Substitutions in a minibinder against a Lentilactobacillus NAD(P)-binding protein

The target is an NAD(P)-binding domain-containing protein from Lentilactobacillus. The site is mostly helical, with many acidic side chains alongside a few hydrophobic and basic ones.

Target sequence: MKKLLILDNHSSVVGALLPLLDENDDISYHVFSGDLQSSGDYLQQLKDVDWILAAVGVKDADLDFESLFDAIDEVAPHISHFIMLSYAGVDDELTAPIHYRDVADPTEFIKQQRYAIKIVDESEIPYSIVRMVTLTDGPRTEYNLYNEGVKMPAGQVAASNVADLVFDMLVNQKLINRSVGIVNA

Starting binder, 92 residues: NKQKELLRKYKDSPEYLNELIEEIIRELRREGKLKVELSEEDREELRKVGREFAEMRLAKKGEISEDDIEFLLHLLGRKLGRIIEKIAERNQ

Co-folded model of the target and the binder:
């Protein structure tokens, strides 16, 4: 039995993922309760955690991760997979710009995402980055993945498609130490 | 500039980091961007960020790179911004 801690900030991907996790007997999950920027709020919730999914959204990812990783340094859990939901554009890989909802300053947003990625990269914890384009409530469909170093199109991606990818990554332990962009086919 | 000069000295002596934090505060006050007085607790919070940053980088790789300097400046700016917001909220 693997224990998954989910950092959720009203993520539609998490909403689509939880039903998949509920039907799986090999993963036990807990959705973080508290202030994402309070290192102390993580301490008890990190106990015996094997995996983390960070779906913290477009705002303050750098501060959230600084607080989270301060707590990880103190608790020292044996985390074997950290999955970050990030956004297309962090690697300057988009062929056309995306205007994400609730992002007033795109330059600052990308900088915050990049620093959050730098924090997890420097932690030496095995990790994956899922770089999402604009999320939709659309139906589950085919999707394309784009490796780091590869240009990718702007577009949309169904939250259920991202959830399917994340579920596969957890169940089959895929994409460890990889960064992939995801777009509806 | 003065902030980057102080950061380049950081590898040799942790007390330059404390001096950097005070220089950032003085510069923001000169520019009119910091209009409230920071408490000693607020200043210590910023110093703690710097100390933990330095300890981790020196422990992991034995040096503080130019990229590390830019990252620290970003984190200090973010933390200071949060402190200013909290002060403004209390004064409403």
């Amino acid at each position: 039995m693997k224990k998954l801690l989910i950092l959720d900030n009203h993520s539609s991907v998490v909403g689509a993922l939880l039903p998949l996790l509920d039907e799986n007997d090999d993963i036990s999950y807990h959705v973080f309760s508290g202030d994402l920027q309070s290192s102390g709020d993580y301490l008890q919730q990190l106990k015996d955690v094997d995996w983390i999914l960070a779906a913290v959204g477009v705002k303050d990812a750098d501060l959230d991760f600084e607080s989270l990783f301060d707590a990880i340094d103190e608790v020292a859990p044996h985390i074997s997979h950290f999955i970050m939901l990030s956004y297309a554009g962090v690697d300057d890989e988009l062929t056309a710009p995306i205007h994400y909802r609730d992002v007033a300053d795109p330059t600052e947003f990308i900088k915050q995402q990049r620093y959050a990625i730098k924090i997890v990269d420097e932690s030496e914890i095995p990790y994956s980055i899922v770089r999402m384009v604009t999320l939709t409530d659309g139906p589950r469909t085919e999707y394309n993945l784009y490796n780091e170093g590869v240009k990718m199109p702007a577009g949309q991606v169904a939250a259920s498609n991202v959830a399917d990818l994340v579920f596969d990554m957890l169940v089959n332990q895929k994409l460890i130490n990889r960064s992939v962009g995801i777009v509806n086919a | 500039n003065k902030q980057k000069e102080l950061l380049r000295k950081y590898k040799d002596s942790p007390e330059y980091l404390n001096e950097l934090i005070e220089e950032i505060i003085r510069e923001l006050r000169r520019e009119g961007k910091l209009k409230v007085e920071l408490s000693e607790e607020d200043r210590e919070e910023l110093r703690k960020v710097g100390r933990e940053f330095a300890e981790m980088r020196l422990a992991k790789k034995g040096e503080i790179s130019e990229d590390d300097i830019e990252f620290l400046l970003h984190l200090l700016g973010r933390k200071l911004g949060r402190i200013i917001e909290k002060i403004a909220e209390r004064n409403q």

All structures and outcomes here are computed predictions, and none has been tested experimentally.

The starting binder engages mainly through helix 4. Its Phe71 rests against target Tyr115, Lys118 and Ile119, while its His74, Arg78 and Arg82 reach the region around target Asp62 and Leu63. Each variant is made from, and compared with, the best design so far, called the template.

E70L+R78N scores far below the template. Both positions are on binder helix 4, where Glu70 only grazes target Tyr115, but Arg78 forms salt bridges with target Asp60 and Asp62 and lies along Leu63 and Gln112. The variant cannot be placed reliably, so its contacts are unknown. A short, neutral asparagine cannot replace those salt bridges, which makes R78N the likelier cause.

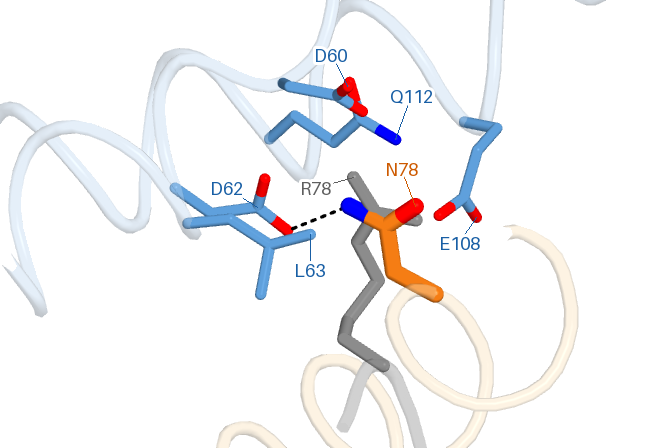
R78N near target Asp60, Asp62, Leu63 and Gln112, with the old side chain gray, the new one orange and target residues blue. In every panel, a dashed line is a polar contact in that particular model; the text goes by what most predictions agree on, which may be fewer bonds.

With R57M+R78G, predicted affinity falls sharply. The pair removes the charge of Arg57 on binder helix 3, which pairs with target Glu122, along with the whole Arg78 side chain. Again no dependable binding geometry emerges. Loss of Arg78 is the common thread so far, suggesting that the target's aspartates need a positive partner, though glycine may also loosen the helix.

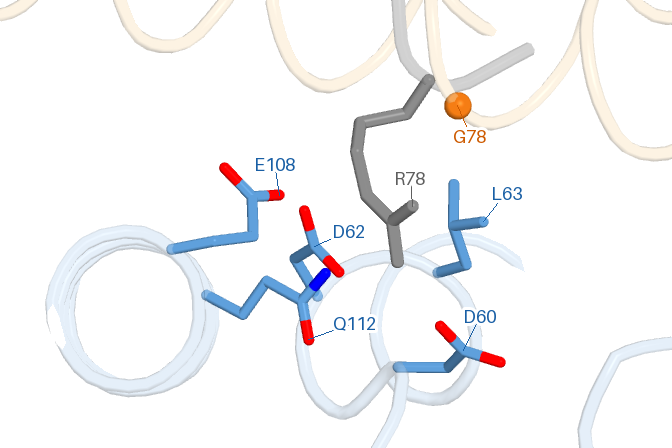
R78G beside target Asp60, Asp62, Leu63 and Gln112.

D68Q+H74N is predicted to be harmless, scoring about level with the template, and is not kept. On binder helix 4, Gln68 removes a negative charge close to target Glu122 but makes little contact itself. Asn74 stays against target Lys111 and Tyr115, trading the histidine's hydrogen bond to Asp62 for one to Lys111. The substitutions may each matter little, or they may cancel.

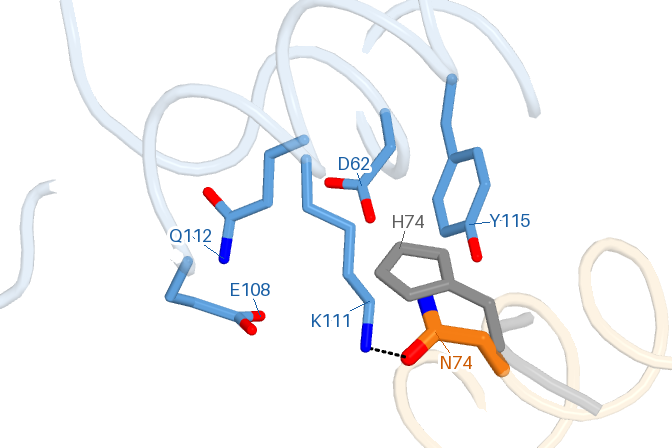
H74N with target Asp62, Lys111 and Tyr115.

R57F+H74Y is strongly favored by the calculation and becomes the template. Binder Tyr74 keeps the hydrogen bond to target Asp62 and the contacts with Lys111 and Tyr115, and its larger ring also presses against Asp62. Binder Phe57 gives up the salt bridge to target Glu122 and finds no lasting partner. Elsewhere, binder Lys61 takes over Glu122, binder Asp67 pairs with target Lys118, and binder Phe53 meets target Glu66. Fuller packing by tyrosine and a resettling of helix 3 are both plausible reasons, and their shares cannot be separated.

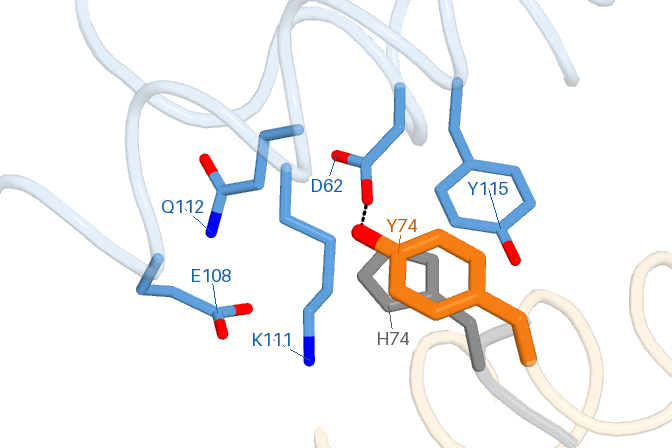
H74Y with target Asp62, Lys111 and Tyr115.

S13N+L72I scores far below this template. Binder position 13 is in a loop and position 72 on helix 4, and neither holds a target contact before or after. Binder Lys60 switches from target Asp73 to Glu122, and the salt bridges of binder Lys61 and Asp67 disappear. The effect seems indirect, and the contacts do not reveal its cause.

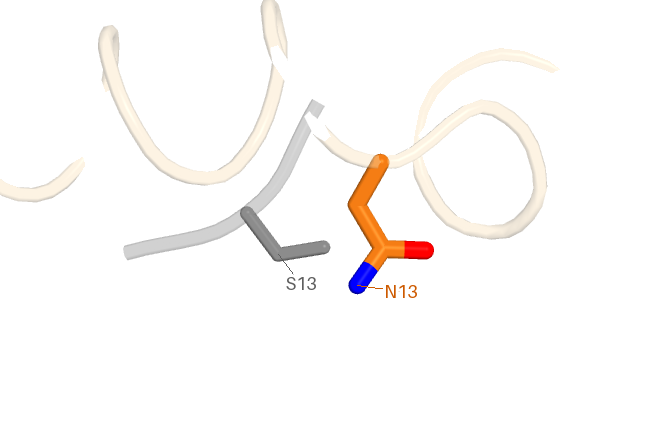
S13N, with the old binder laid onto the new pose and no target residue near enough to draw.

E52R+L72I raises predicted affinity, and both substitutions are carried forward. On binder helix 3, Glu52 has no stable partner, whereas Arg52 forms salt bridges with target Glu66, Asp70 and Asp73 and a hydrogen bond to the Glu66 backbone. Binder Met56 and Phe57 also settle against target Glu122. Ile72 still stays clear of the target, so turning a negative charge positive beside an acidic patch is the likelier source of the gain.

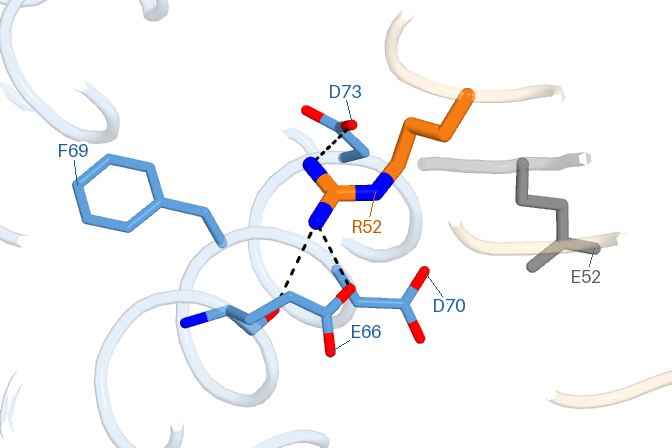
E52R with target Glu66, Phe69, Asp70 and Asp73, the old binder laid onto the new pose.

K60T+L75K is predicted to be very harmful. In the template, Lys60 on helix 3 pairs with target Glu122 and Glu124, and Leu75 on helix 4 sits against target Ile119. The variant's placement is too uncertain to read. Threonine cannot supply the lost charge, and lysine would put a charge into a hydrophobic contact, so either could be responsible.

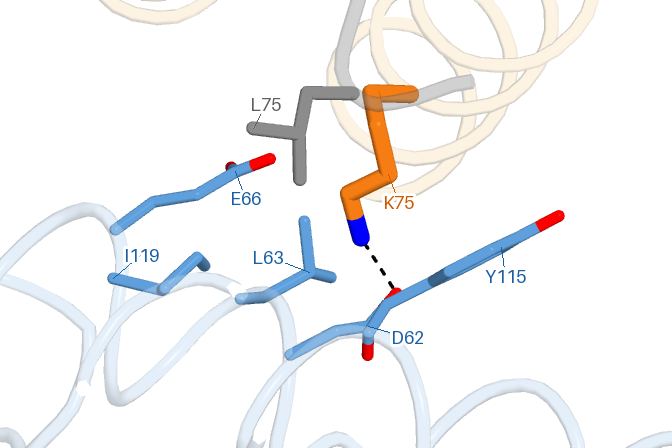
L75K among target Asp62, Leu63, Glu66, Tyr115 and Ile119.

Under V49L+R52K, the modelled interface deteriorates greatly. On binder helix 3, Leu49 touches target Glu66 as valine does. Lys52 retains salt bridges to target Glu66 and Asp70 but loses Asp73 and the backbone hydrogen bond, and binder Lys60 lets go of target Glu124. Arginine's broad guanidinium group probably spans this patch better than lysine's amine, although the bulkier leucine may contribute to the loss.

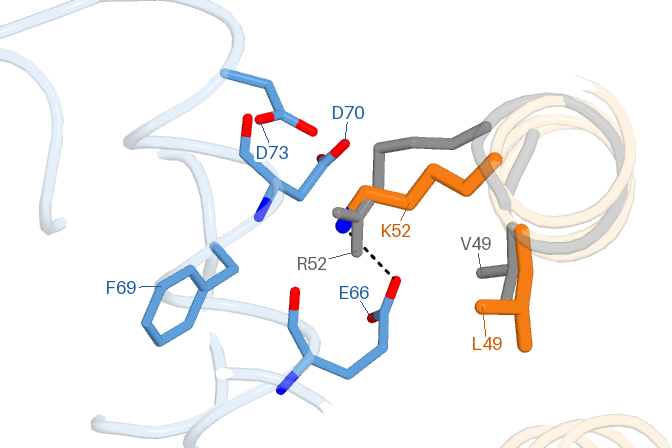
V49L+R52K with target Glu66, Phe69, Asp70 and Asp73.

R52K+M56V scores below the template. Here binder Lys52 reaches only target Asp70, and Val56, a turn along helix 3, loses the methionine's contact with target Glu122. This again suggests that positive charge alone is not enough at position 52, with the caveat that valine is both short and less suited to a helix.

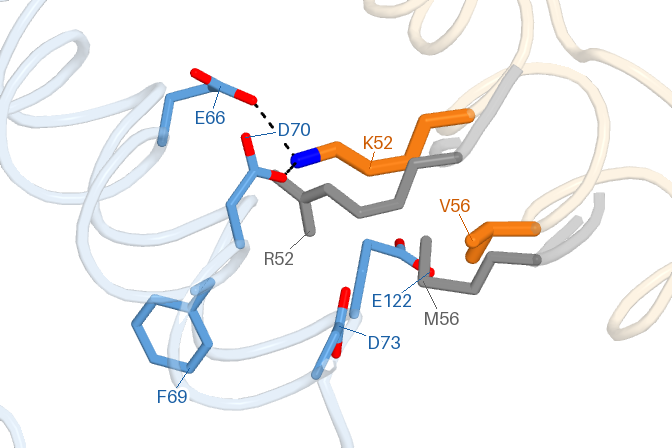
R52K+M56V with target Glu66, Asp70, Asp73 and Glu122.

The calculation strongly disfavors M56N+Y74N. Binder Asn56 stays against target Glu122 and adds a hydrogen bond to it, but binder Asn74 keeps only target Tyr115, losing Asp62 and Lys111. Binder Phe57 and Lys60 also shed contacts. Asparagine roughly matches histidine in the earlier pair and falls well short of tyrosine in this one, which is consistent with a benefit from the larger ring.

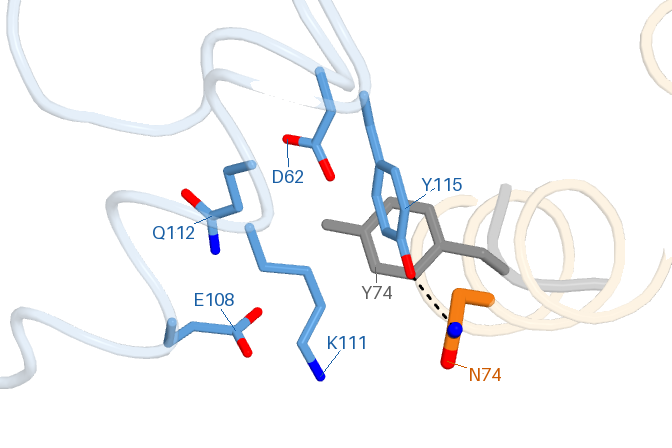
Y74N with target Asp62, Lys111 and Tyr115.

Predicted affinity falls steeply with R52E+R82P. Binder Glu52 loses the arginine's hold on target Glu66, Asp70 and Asp73, as expected for like charges. On helix 4, Pro82 loses the hydrogen bond to target Gln37 and the contact with Leu63. Proline also lacks a backbone hydrogen-bond donor and may distort the helix, so both substitutions are plausible liabilities.

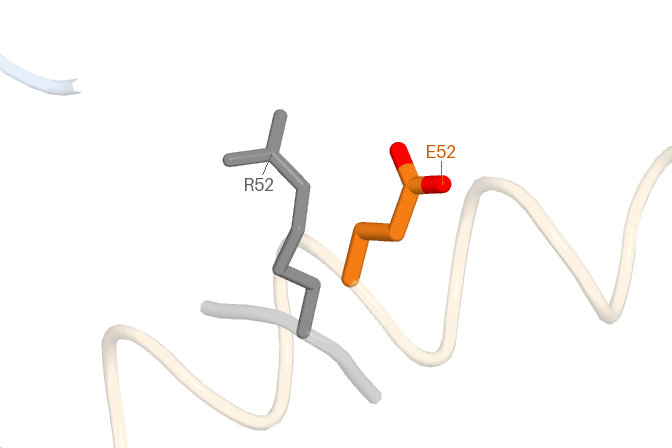
R52E, with the old binder laid onto the new pose and no target residue within drawing range.

F71L+R82P lands far below the template. Binder Leu71 still meets target Tyr115 and Lys118 but no longer reaches Ile119, and Pro82 again has no lasting contact. Binder Arg52 also loses target Asp73. Leucine may underfill the space that phenylalanine occupies, but the proline could account for much of the drop.

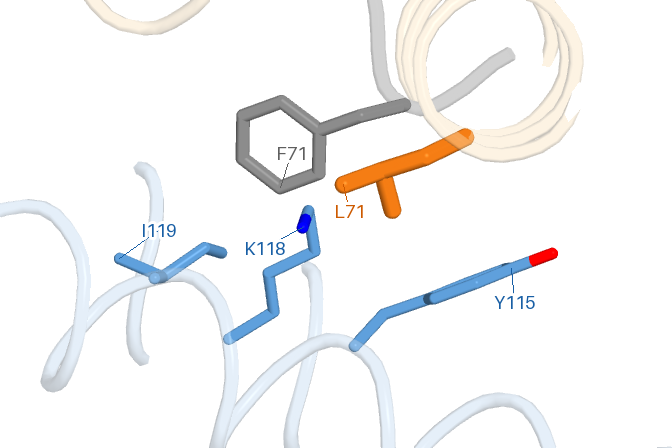
F71L against target Tyr115, Lys118 and Ile119.

F57R+K79Y is heavily disfavored by the calculation. Binder Arg57 regains its salt bridge to target Glu122, while binder Lys60 loses its own. On helix 4, Tyr79 exchanges the lysine's salt bridge with target Glu66 for packing against Leu63 and Glu66. Arg57 may simply compete with Lys60, leaving nothing to offset the charge lost at position 79.

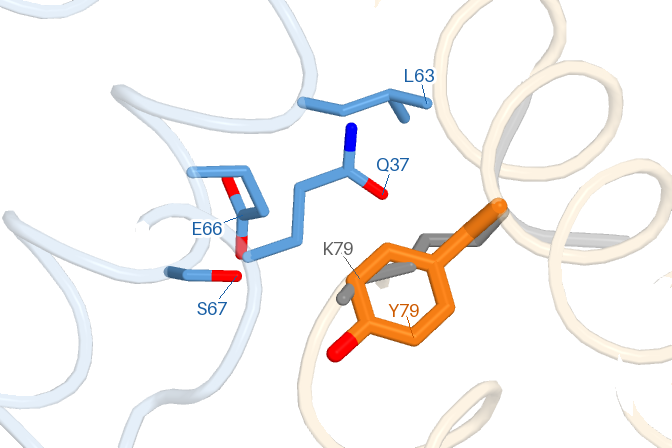
K79Y near target Gln37, Leu63, Glu66 and Ser67.

With F71W+K79T, the modelled interface deteriorates severely. Binder Trp71 lies against target Lys111, Arg114 and Tyr115, leaving Lys118 and Ile119, and the binder shifts on the target. Binder Thr79 loses the salt bridge to target Glu66 and only brushes Leu63. The shift suggests that tryptophan is too large for the phenylalanine's place, though the missing salt bridge may also let the binder slide.

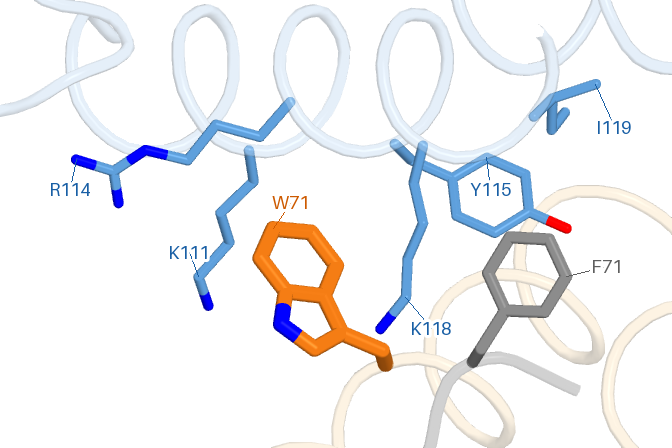
F71W with target Lys111, Arg114, Tyr115, Lys118 and Ile119.

F71W+R78Y is predicted to be highly harmful, and it yields no trustworthy arrangement of the complex. Tyrosine cannot reproduce the charge pairing of binder Arg78 with target Asp60 and Asp62, and tryptophan may again fit poorly near target Tyr115. Asparagine, glycine and tyrosine at position 78 all accompany this loss of a defined pose, each with a different second substitution, which points to the arginine as an anchor.

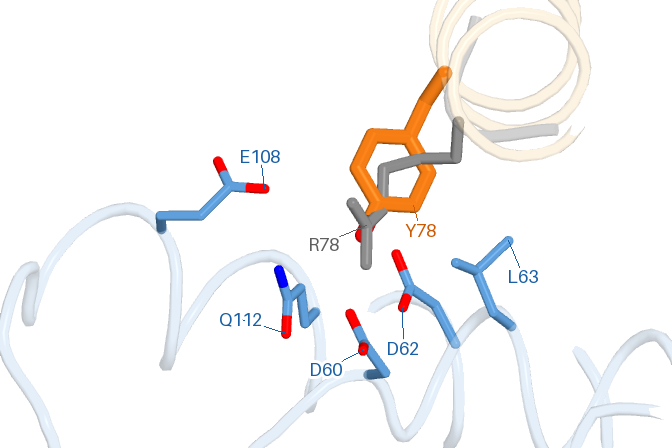
R78Y near target Asp60, Asp62, Leu63 and Gln112, with the variant laid onto the template's pose.

F57D+F71Y lowers predicted affinity. Binder Tyr71 preserves the contacts with target Tyr115, Lys118 and Ile119, whereas Asp57 puts a negative charge beside target Glu122 in place of a neutral ring. Binder Arg52 also loses its bonds to target Glu66. Repulsion at position 57 is the simpler explanation, although a cost from the added hydroxyl is not excluded.

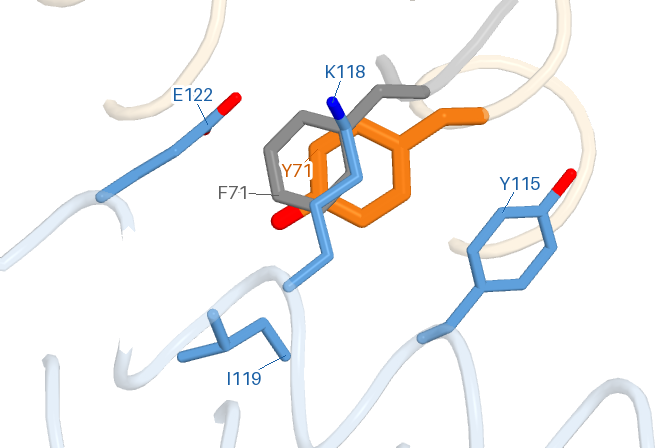
F71Y with target Tyr115, Lys118, Ile119 and Glu122.

Y16A+L28F scores above the template and replaces it. Both positions are on binder helix 2, without persistent target contact before or after. Binder Phe53 gains target Glu66 and Ile119, and binder Phe57 gains target Lys118, while binder Tyr74 and Leu75 part from target Asp62 and Ile119, respectively. Altered packing within the binder may adjust the interface helices, but the contacts do not establish why the variant gains.

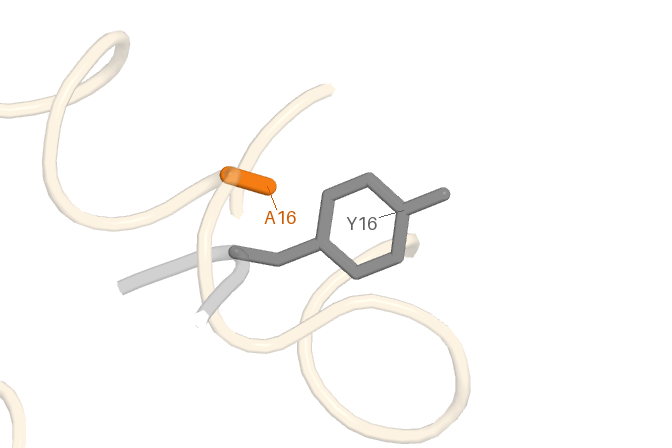
Y16A, with no target residue close enough to be shown.

The best design overall carries Y16A+L28F+E52R+R57F+L72I+H74Y. It scores far above the start, and its interface is predicted with confidence.

Final sequence: NKQKELLRKYKDSPEALNELIEEIIREFRREGKLKVELSEEDREELRKVGRRFAEMFLAKKGEISEDDIEFILYLLGRKLGRIIEKIAERNQ

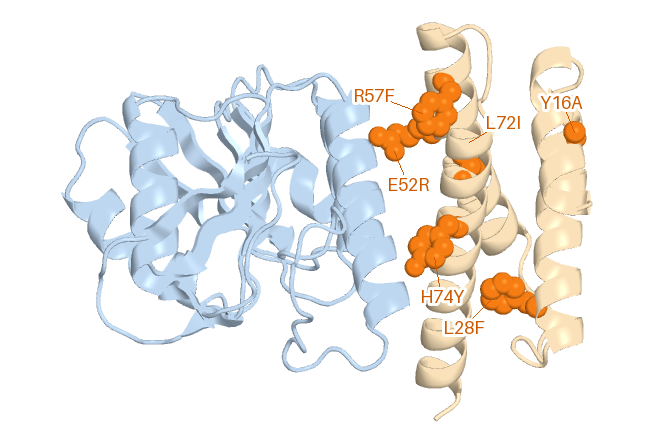
The final complex, with the target pale blue, the binder pale orange and side chains that differ from the start as orange spheres.

The predictions favor a binder whose helices 3 and 4 combine aromatic packing with positive charges facing the target's acidic patches. Because substitutions come in pairs, preferences at single positions remain inferences. The best supported are arginine at binder position 78, for target Asp60 and Asp62, and arginine at 52, for target Glu66, Asp70 and Asp73. Lysine at 60 suits target Glu122 and Glu124, lysine at 79 suits target Glu66, and arginine at 82 supplies a hydrogen bond to target Gln37.

For packing, the calculation favors phenylalanine at binder position 71, against target Tyr115, Lys118 and Ile119, and tyrosine at 74, against target Lys111 and Tyr115. The binder's hydrophobic Val49, Phe53, Met56, Phe57 and Leu75 complete the surface. The predictions argue against replacing Arg78 or Arg52, even with lysine at 52, and against acidic residues at 52 or 57, lysine at 75 and proline at 82. They also disfavor leucine or tryptophan at 71, and giving up the tyrosine at 74 for a small polar side chain.